User: A lone tryptophan sits in the mostly helical binding site of my target, the Sigma-24 (FecI-like) protein from Lentisphaera, or possibly one domain of it. I have a 63-residue minibinder against it.

Target: MSQENHDDILRQAFSYRQILVSYAYTLSCDWNFAQDAFQETLIALHHKVDDLDLETLLPWMKRVVRNKTVDIIRKQSRQTKVQEKMAELIDSNFDGQSHSQTKLEVQAQHKALYSCMQNLRDDARQLILAFYQDRKSCVDLAQELSRSENALRLLLSRTRQTLRICIKNKLEVKS

Starting binder: MSSKVQIIALEIIIDDLEEGKLSIEEAVKLLIGFIDLNSNNDEGVQDSISELNSKIAEKIEEE

The predicted pose of the binder on its target:
Amino acid sequence: MSQENHDDILRQAFSYRQILVSYAYTLSCDWNFAQDAFQETLIALHHKVDDLDLETLLPWMKRVVRNKTVDIIRKQSRQTKVQEKMAELIDSNFDGQSHSQTKLEVQAQHKALYSCMQNLRDDARQLILAFYQDRKSCVDLAQELSRSENALRLLLSRTRQTLRICIKNKLEVKS
Amino acid sequence: MSSKVQIIALEIIIDDLEEGKLSIEEAVKLLIGFIDLNSNNDEGVQDSISELNSKIAEKIEEE
């Protein structure tokens, strides 16, 4: 294995930092543990770099960071029911081939959401933006708009439903 | 992909999950997809991912 190939693998491994730390955080619910698990995965990679290539690297790193995260959690206390179930759900949805497919599905949903937001009535779109993007509360908006807080919560719920229906229609083939 | 649109999508998913309109399995699948999309490590997107993760954990505990 050439030194250039080792450098390529190590460079690519660093590019996966955010994905792997986020994955470890999903398991641990603790950013410090997740960062520690990633660092331990990099140490393990140093010993395994000769056995990996760019196609096998990410699947291997995901498995190792998961195992390191579980080990760190067990040193603190028993692994909880939540952590065990979350690991199970992530593993079943995170096989090597479906990783790219899941990303494409979310990208398609993201594009559809953007389009569907442009189709909303102006008042509904402004409410969604004020509540979710500007992070204004329904209490604050009720005061600004001289409207009932409960009426705004109902309008938000109906607007979300409108968006969900619109997104679903855009992602399906129509006859 | 705009970070603002990602935050809005995540927050809508959180609300749908809380209202029982989205299953735990569907929410986990979407969570994984948004982790993969957050390649720029936007803090606002990461905060919304963390919130979704916490809500999924709450739903698992309720089972």

How do they fit together?

Reply: These structures and outcomes are all model predictions, not binding measurements. The tryptophan, target W31, meets the binder's third helix, as do target Y25, T26, V82 and M86. The binder's second helix lies against target S22, I90 and F94, while its first runs past target H110 and Y132 to R160 and R164. Each candidate is compared with the parent sequence, the best binder so far, and replaces it only by improving on it.

User: What does S2D/I56T do to the binder?

Reply: Computed binding goes down sharply, and the model cannot place the binder reliably. Binder S2, in a loop, only grazed target H110, whereas I56 in the third helix rested on target M86. A smaller, polar threonine may suit that methionine poorly, though either change could be responsible.

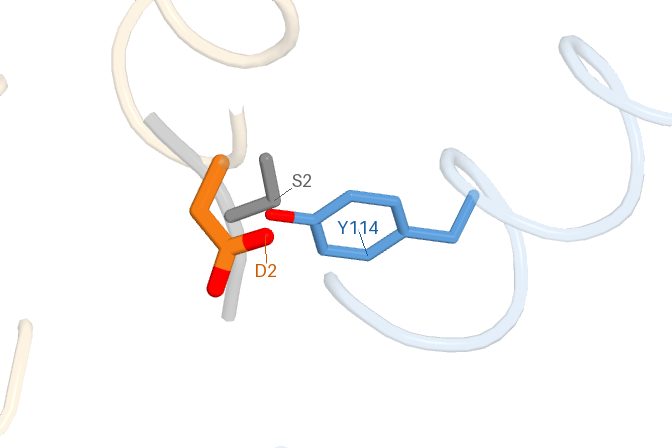
S2D near target Y114, with the old side chain gray, the new one orange and the target's residues blue. Only one of the repeated predictions is pictured each time, with dashes for its possible hydrogen bonds; the text goes by what most predictions agree on, which may be fewer bonds.

User: And K4E/I35F?

Reply: The modelled interaction gets much stronger, making this the parent sequence. In the second helix, binder I35 touched target S22; phenylalanine also reaches I19, Y23, T26 and F94, plausibly filling a largely hydrophobic hollow. In the first helix, binder E4 adds a hydrogen bond to its existing neighbor, target Q133, and touches Y132. Binder E11 also gains a hydrogen bond to target Y132 and a salt bridge to R160. The two changes share the credit.

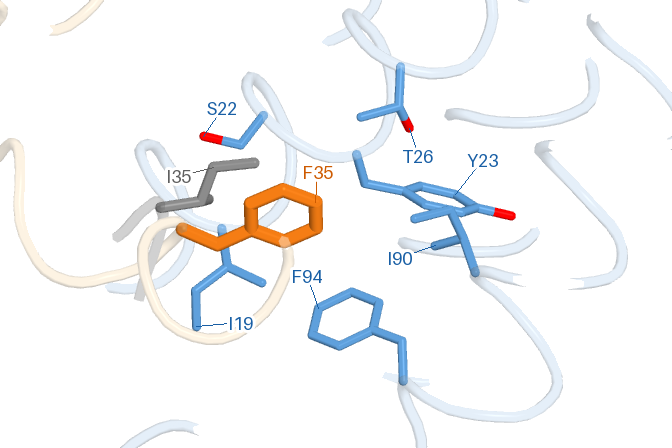
I35F with target I19, S22, Y23, T26, I90 and F94.

User: How does D15E/I32F compare?

Reply: It is predicted to bind far worse. Binder E15 keeps the first helix's salt bridge to target R160 and adds R164. In the second helix, F32 trades target H99 for Y23, L27 and M86. However, binder F35 loses target F94, and binder E11 loses its new polar bonds, so the larger side chains may displace their neighbors.

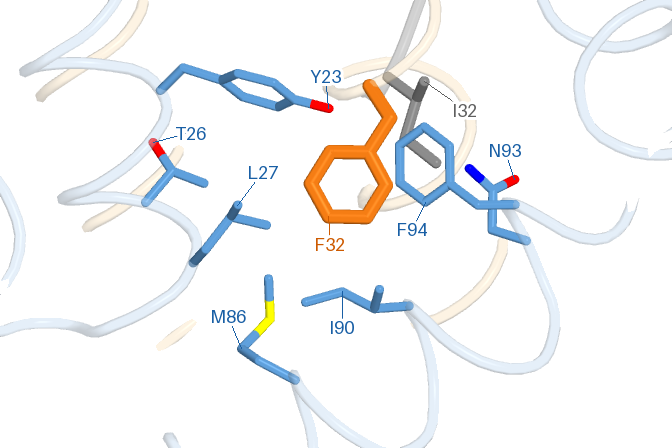
I32F with target Y23, T26, L27, M86, I90, N93 and F94.

User: What about I12T/Q46E?

Reply: Computed binding goes down. Binder I12, in the first helix, lay against target R160 and R164, and threonine keeps only R160. In the third helix, binder E46 leaves target W31 and just brushes Q18. The whole binder also shifts, which obscures the cause.

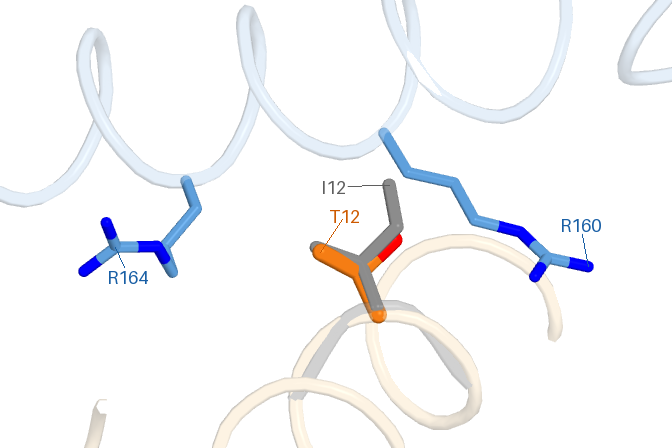
I12T with target R160 and R164, the old binder laid onto the new pose.

User: What happens with Q6Y/D36V?

Reply: The modelled interaction gets much weaker. Binder residue 6, in the first helix, touches target H110 either way. In the loop after the second helix, valine keeps binder D36's contacts with target I19 and K103 but cannot form its salt bridge to that lysine. The missing charge may matter, as may the loss of polar bonds from binder E4 and E11.

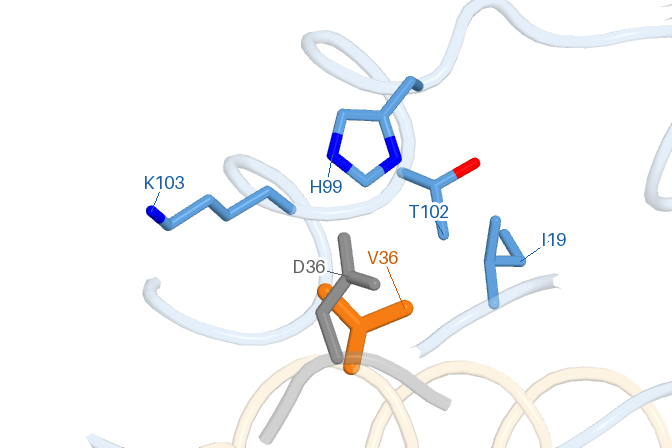
D36V with target I19, H99, T102 and K103.

User: And D15S/L30F?

Reply: This candidate is predicted to bind worse. Binder S15 has no lasting contact where aspartate paired with target R160. In the second helix, F30 settles against target Q109, which leucine only skimmed. That added packing probably does not make up for the salt bridge.

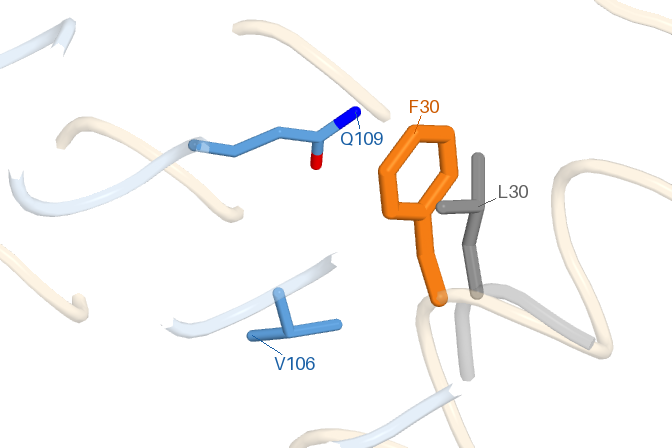
L30F with target V106 and Q109.

User: Where does E11V/I32L land?

Reply: Computed binding falls a long way. Binder V11 still touches target Y132, but valine can neither hydrogen-bond to it nor pair with R160. Binder L32 keeps target I90 and F94 and gains Y23, while losing N93 and H99. Both helices give something up, so the blame is hard to assign.

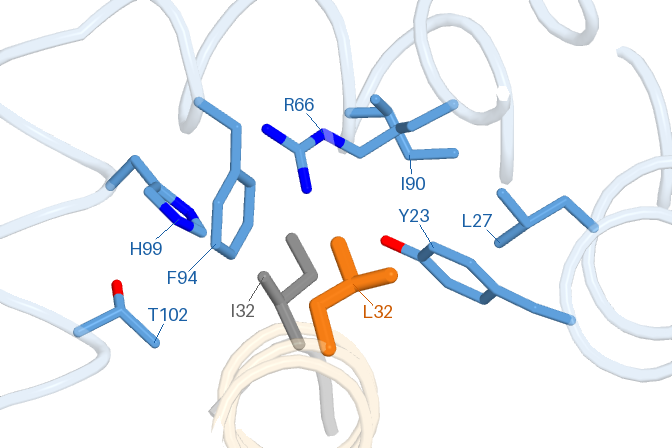
I32L with target Y23, L27, R66, I90, F94, H99 and T102.

User: What does L37N/Q46L do?

Reply: Predicted binding is about the same, and the parent sequence stays. Binder L37 sat loosely in a loop, and asparagine hydrogen-bonds to target Q107 and the backbone of K103. Binder L46 swaps target W31 for Q18. Gains and losses may cancel, or neither position may matter much.

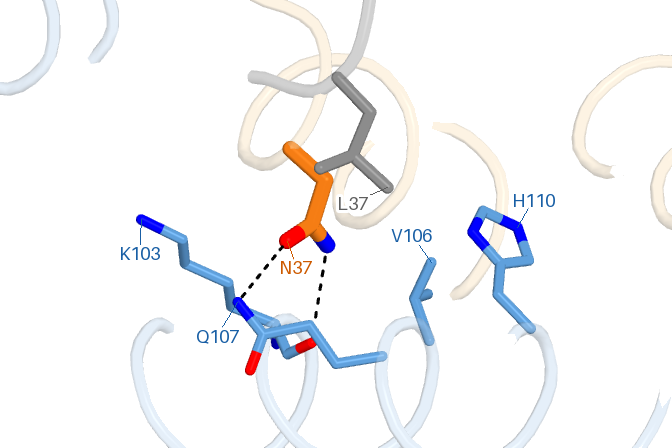
L37N with target K103, V106, Q107 and H110.

User: How about D42H/Q46K?

Reply: The binder is predicted to bind much worse, with no dependable placement on the target. Binder D42, in a loop, formed a salt bridge with target R135, and Q46 touched target W31. Removing an acid and adding a base near an arginine could be unfavorable, but there are no reliable new contacts to confirm it.

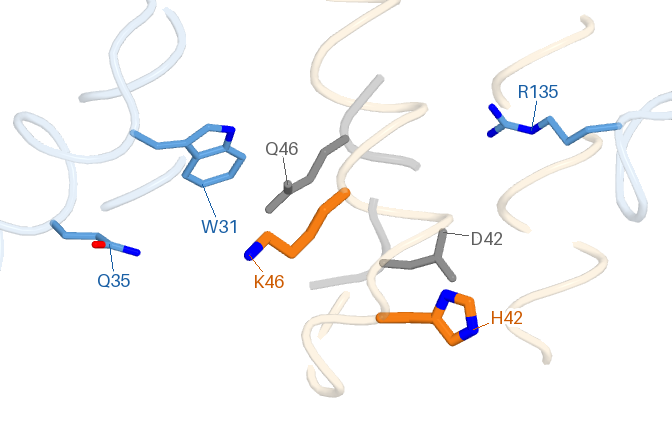
Q46K and D42H with target W31, Q35 and R135.

User: And L30I/I56F?

Reply: The modelled interaction weakens greatly, and the binder's position is again uncertain. Binder L30 had only glancing contact with target V106 and Q109, while I56 lay on target M86. Both a smaller and a larger residue at 56 now accompany this result, suggesting a need for isoleucine's shape, although neither comes alone.

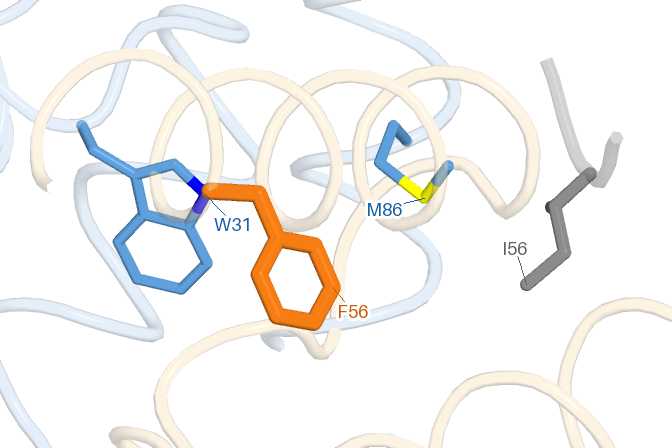
I56F with target W31 and M86, the variant laid onto the earlier design's pose.

User: What comes of I12L/A57Y?

Reply: Computed binding goes up, so this becomes the parent sequence. Binder A57, in the third helix, scarcely reached target V82 and M86. Tyrosine lies against both, adds C29 and Q83, and hydrogen-bonds to the backbone of target T26. Binder L12 keeps target R160 but loses R164, and binder E4 and E11 lose their hydrogen bonds. The tyrosine is the likelier source of the gain, though it is not isolated.

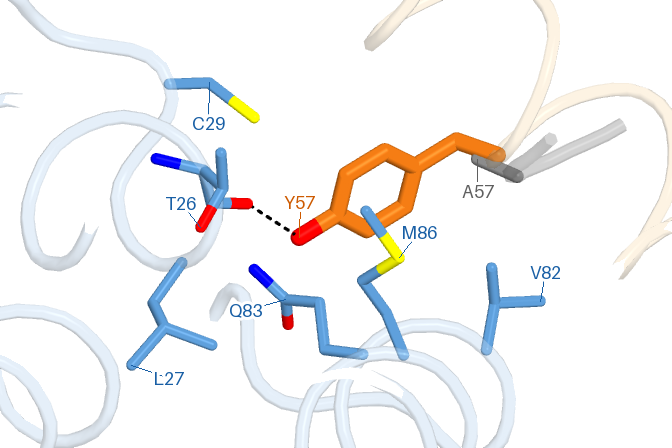
A57Y with target T26, L27, C29, V82, Q83 and M86.

User: What about S48R/Y57K?

Reply: It is predicted to bind far worse. Binder S48, in the third helix, hydrogen-bonded to target R135; arginine bonds to the backbone of target Y132 instead and puts positive charge beside R135. Binder K57 keeps target C29 and V82 but loses Q83, M86 and the bond to T26. Repulsion and thinner packing could both contribute.

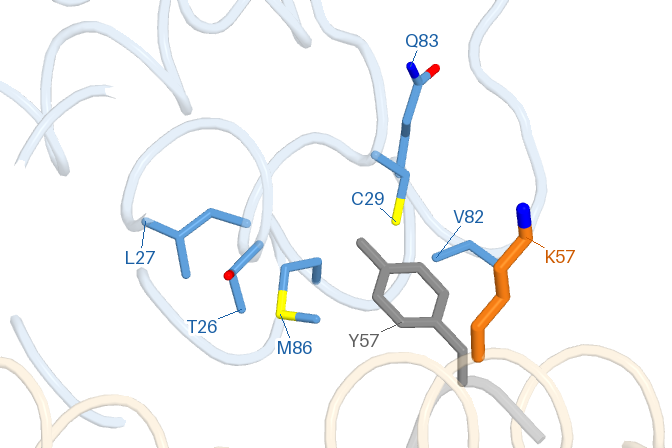
Y57K with target T26, L27, C29, V82, Q83 and M86.

User: How does L12W/S50Y fare?

Reply: Computed binding drops steeply. Binder W12 extends beyond target R160 to L113, L163, R164 and I167, and hydrogen-bonds to Y132. In the third helix, though, binder Y50 gives up serine's hydrogen bonds to target Y25 and W31, bonding to S22 and touching T26 instead. Either the serine's bonds matter or the big rings fit poorly despite their reach.

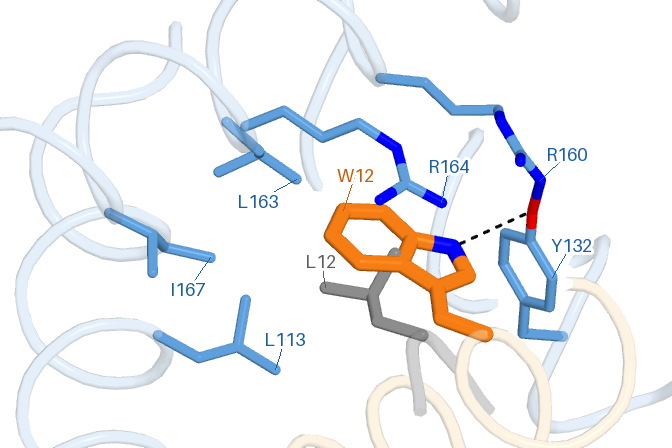
L12W with target L113, Y132, R160, L163, R164 and I167.

User: And F34Y/E61R?

Reply: The modelled interaction becomes much weaker. In the second helix, binder Y34 keeps target V106 but loses H110. Near the end of the third, R61 hardly reaches target V82, which glutamate rested on. Binder F35 also loses target F94 and its backbone hydrogen bond to S22, so the disturbance seems to spread.

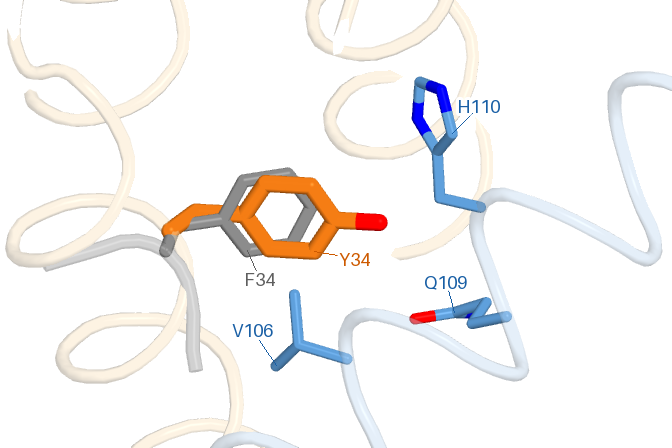
F34Y with target V106, Q109 and H110.

User: What does I32L/S48K give?

Reply: A large fall in computed binding. Binder L32 holds only target I90, losing N93, F94 and H99, and binder K48 makes no stable contact to replace the hydrogen bond to target R135. Leucine is as large as isoleucine but branches differently, which may suit this spot less well.

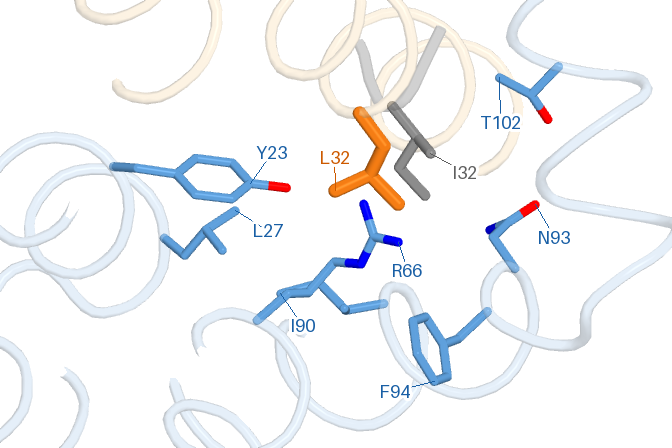
I32L with target Y23, L27, R66, I90, N93, F94 and T102.

User: How about L31K/F34W?

Reply: This one is predicted to bind worse. Binder L31, in the second helix, rested on target T26, whereas lysine only skims it and the hydrophobic L27, M86 and I90, an awkward setting for a charge. Binder W34 keeps target V106 and H110 and adds Q109, but binder F35 again loses target F94 and its bond to S22.

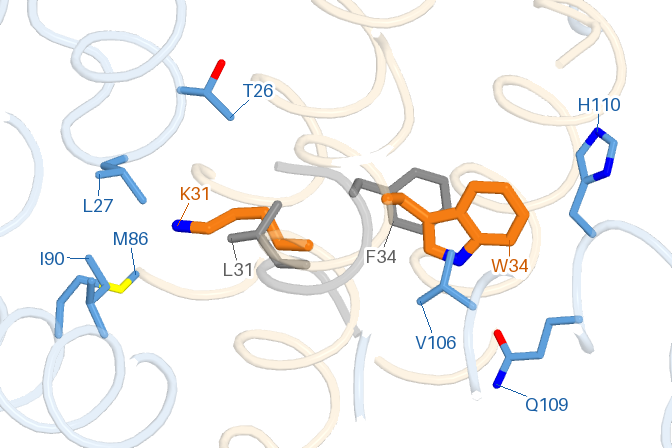
F34W and L31K with target T26, L27, M86, I90, V106, Q109 and H110.

User: And I32L/E61K?

Reply: Computed binding goes down a great deal. Binder L32 again keeps just target I90, while K61 still touches target V82. Leucine at 32 has now fared badly alongside three different changes, which casts suspicion on it, although reversing the charge at 61 may also cost something.

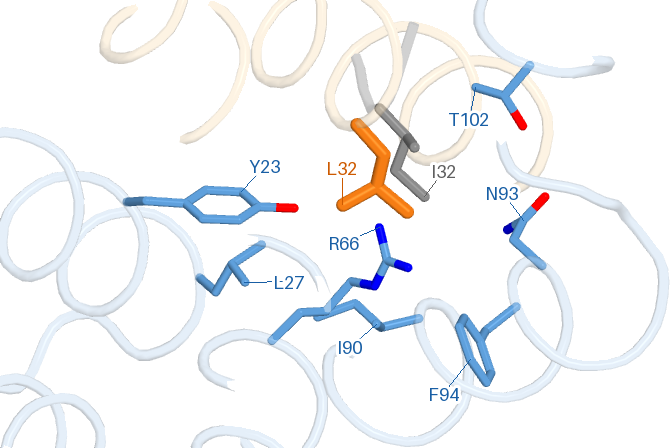
I32L with target Y23, L27, R66, I90, N93, F94 and T102.

User: What happens with L31Y/Q46I?

Reply: The modelled interaction gets far weaker. Binder Y31 adds a hydrogen bond to target T26 and contact with L27, while I46 leaves target W31 and merely grazes S22. Binder I32 loses target H99, and binder S50 stops packing against target Y25. Since L46 also left W31 in a neutral candidate, these contacts do not clearly explain the drop.

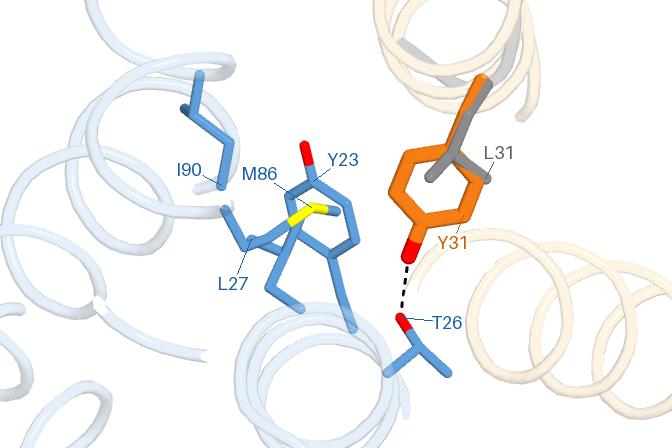
L31Y with target Y23, T26, L27, M86 and I90.

User: Which design is best overall, and what does this target want?

Reply: The best carries K4E/I12L/I35F/A57Y. It is predicted to bind far better than the starting binder, with a confidently modelled interface.

Final binder: MSSEVQIIALELIIDDLEEGKLSIEEAVKLLIGFFDLNSNNDEGVQDSISELNSKIYEKIEEE

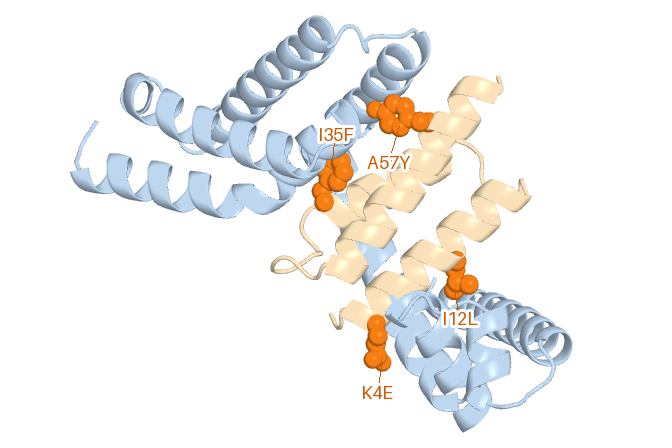
The whole final complex, with the target pale blue, the binder pale orange and side chains that differ from the start as orange spheres.

Because the changes come in pairs, preferences at single positions are inferences. The predictions favor aromatic rings at two under-filled spots: binder F35 among target I19, Y23 and F94, and binder Y57 against target V82 and M86, with a hydrogen bond to the T26 backbone. Around them they favor keeping the binder's hydrophobic shapes, especially I32 against target I90 and F94 and I56 against target M86, along with L31 and F34.

On the polar side, they favor acids at binder 11, 15 and 36, facing target R135, R160, R164 and K103, and small serines at binder 48 and 50, bonding to target R135, Y25 and W31. Binder 37 and 46 tolerate at least one alternative pair.

The predictions argue against positive charge near target R135, against removing those acids, and against extra bulk at binder 12, 31, 32 or 50, where a large ring can touch more of the target in a candidate whose computed binding still goes down.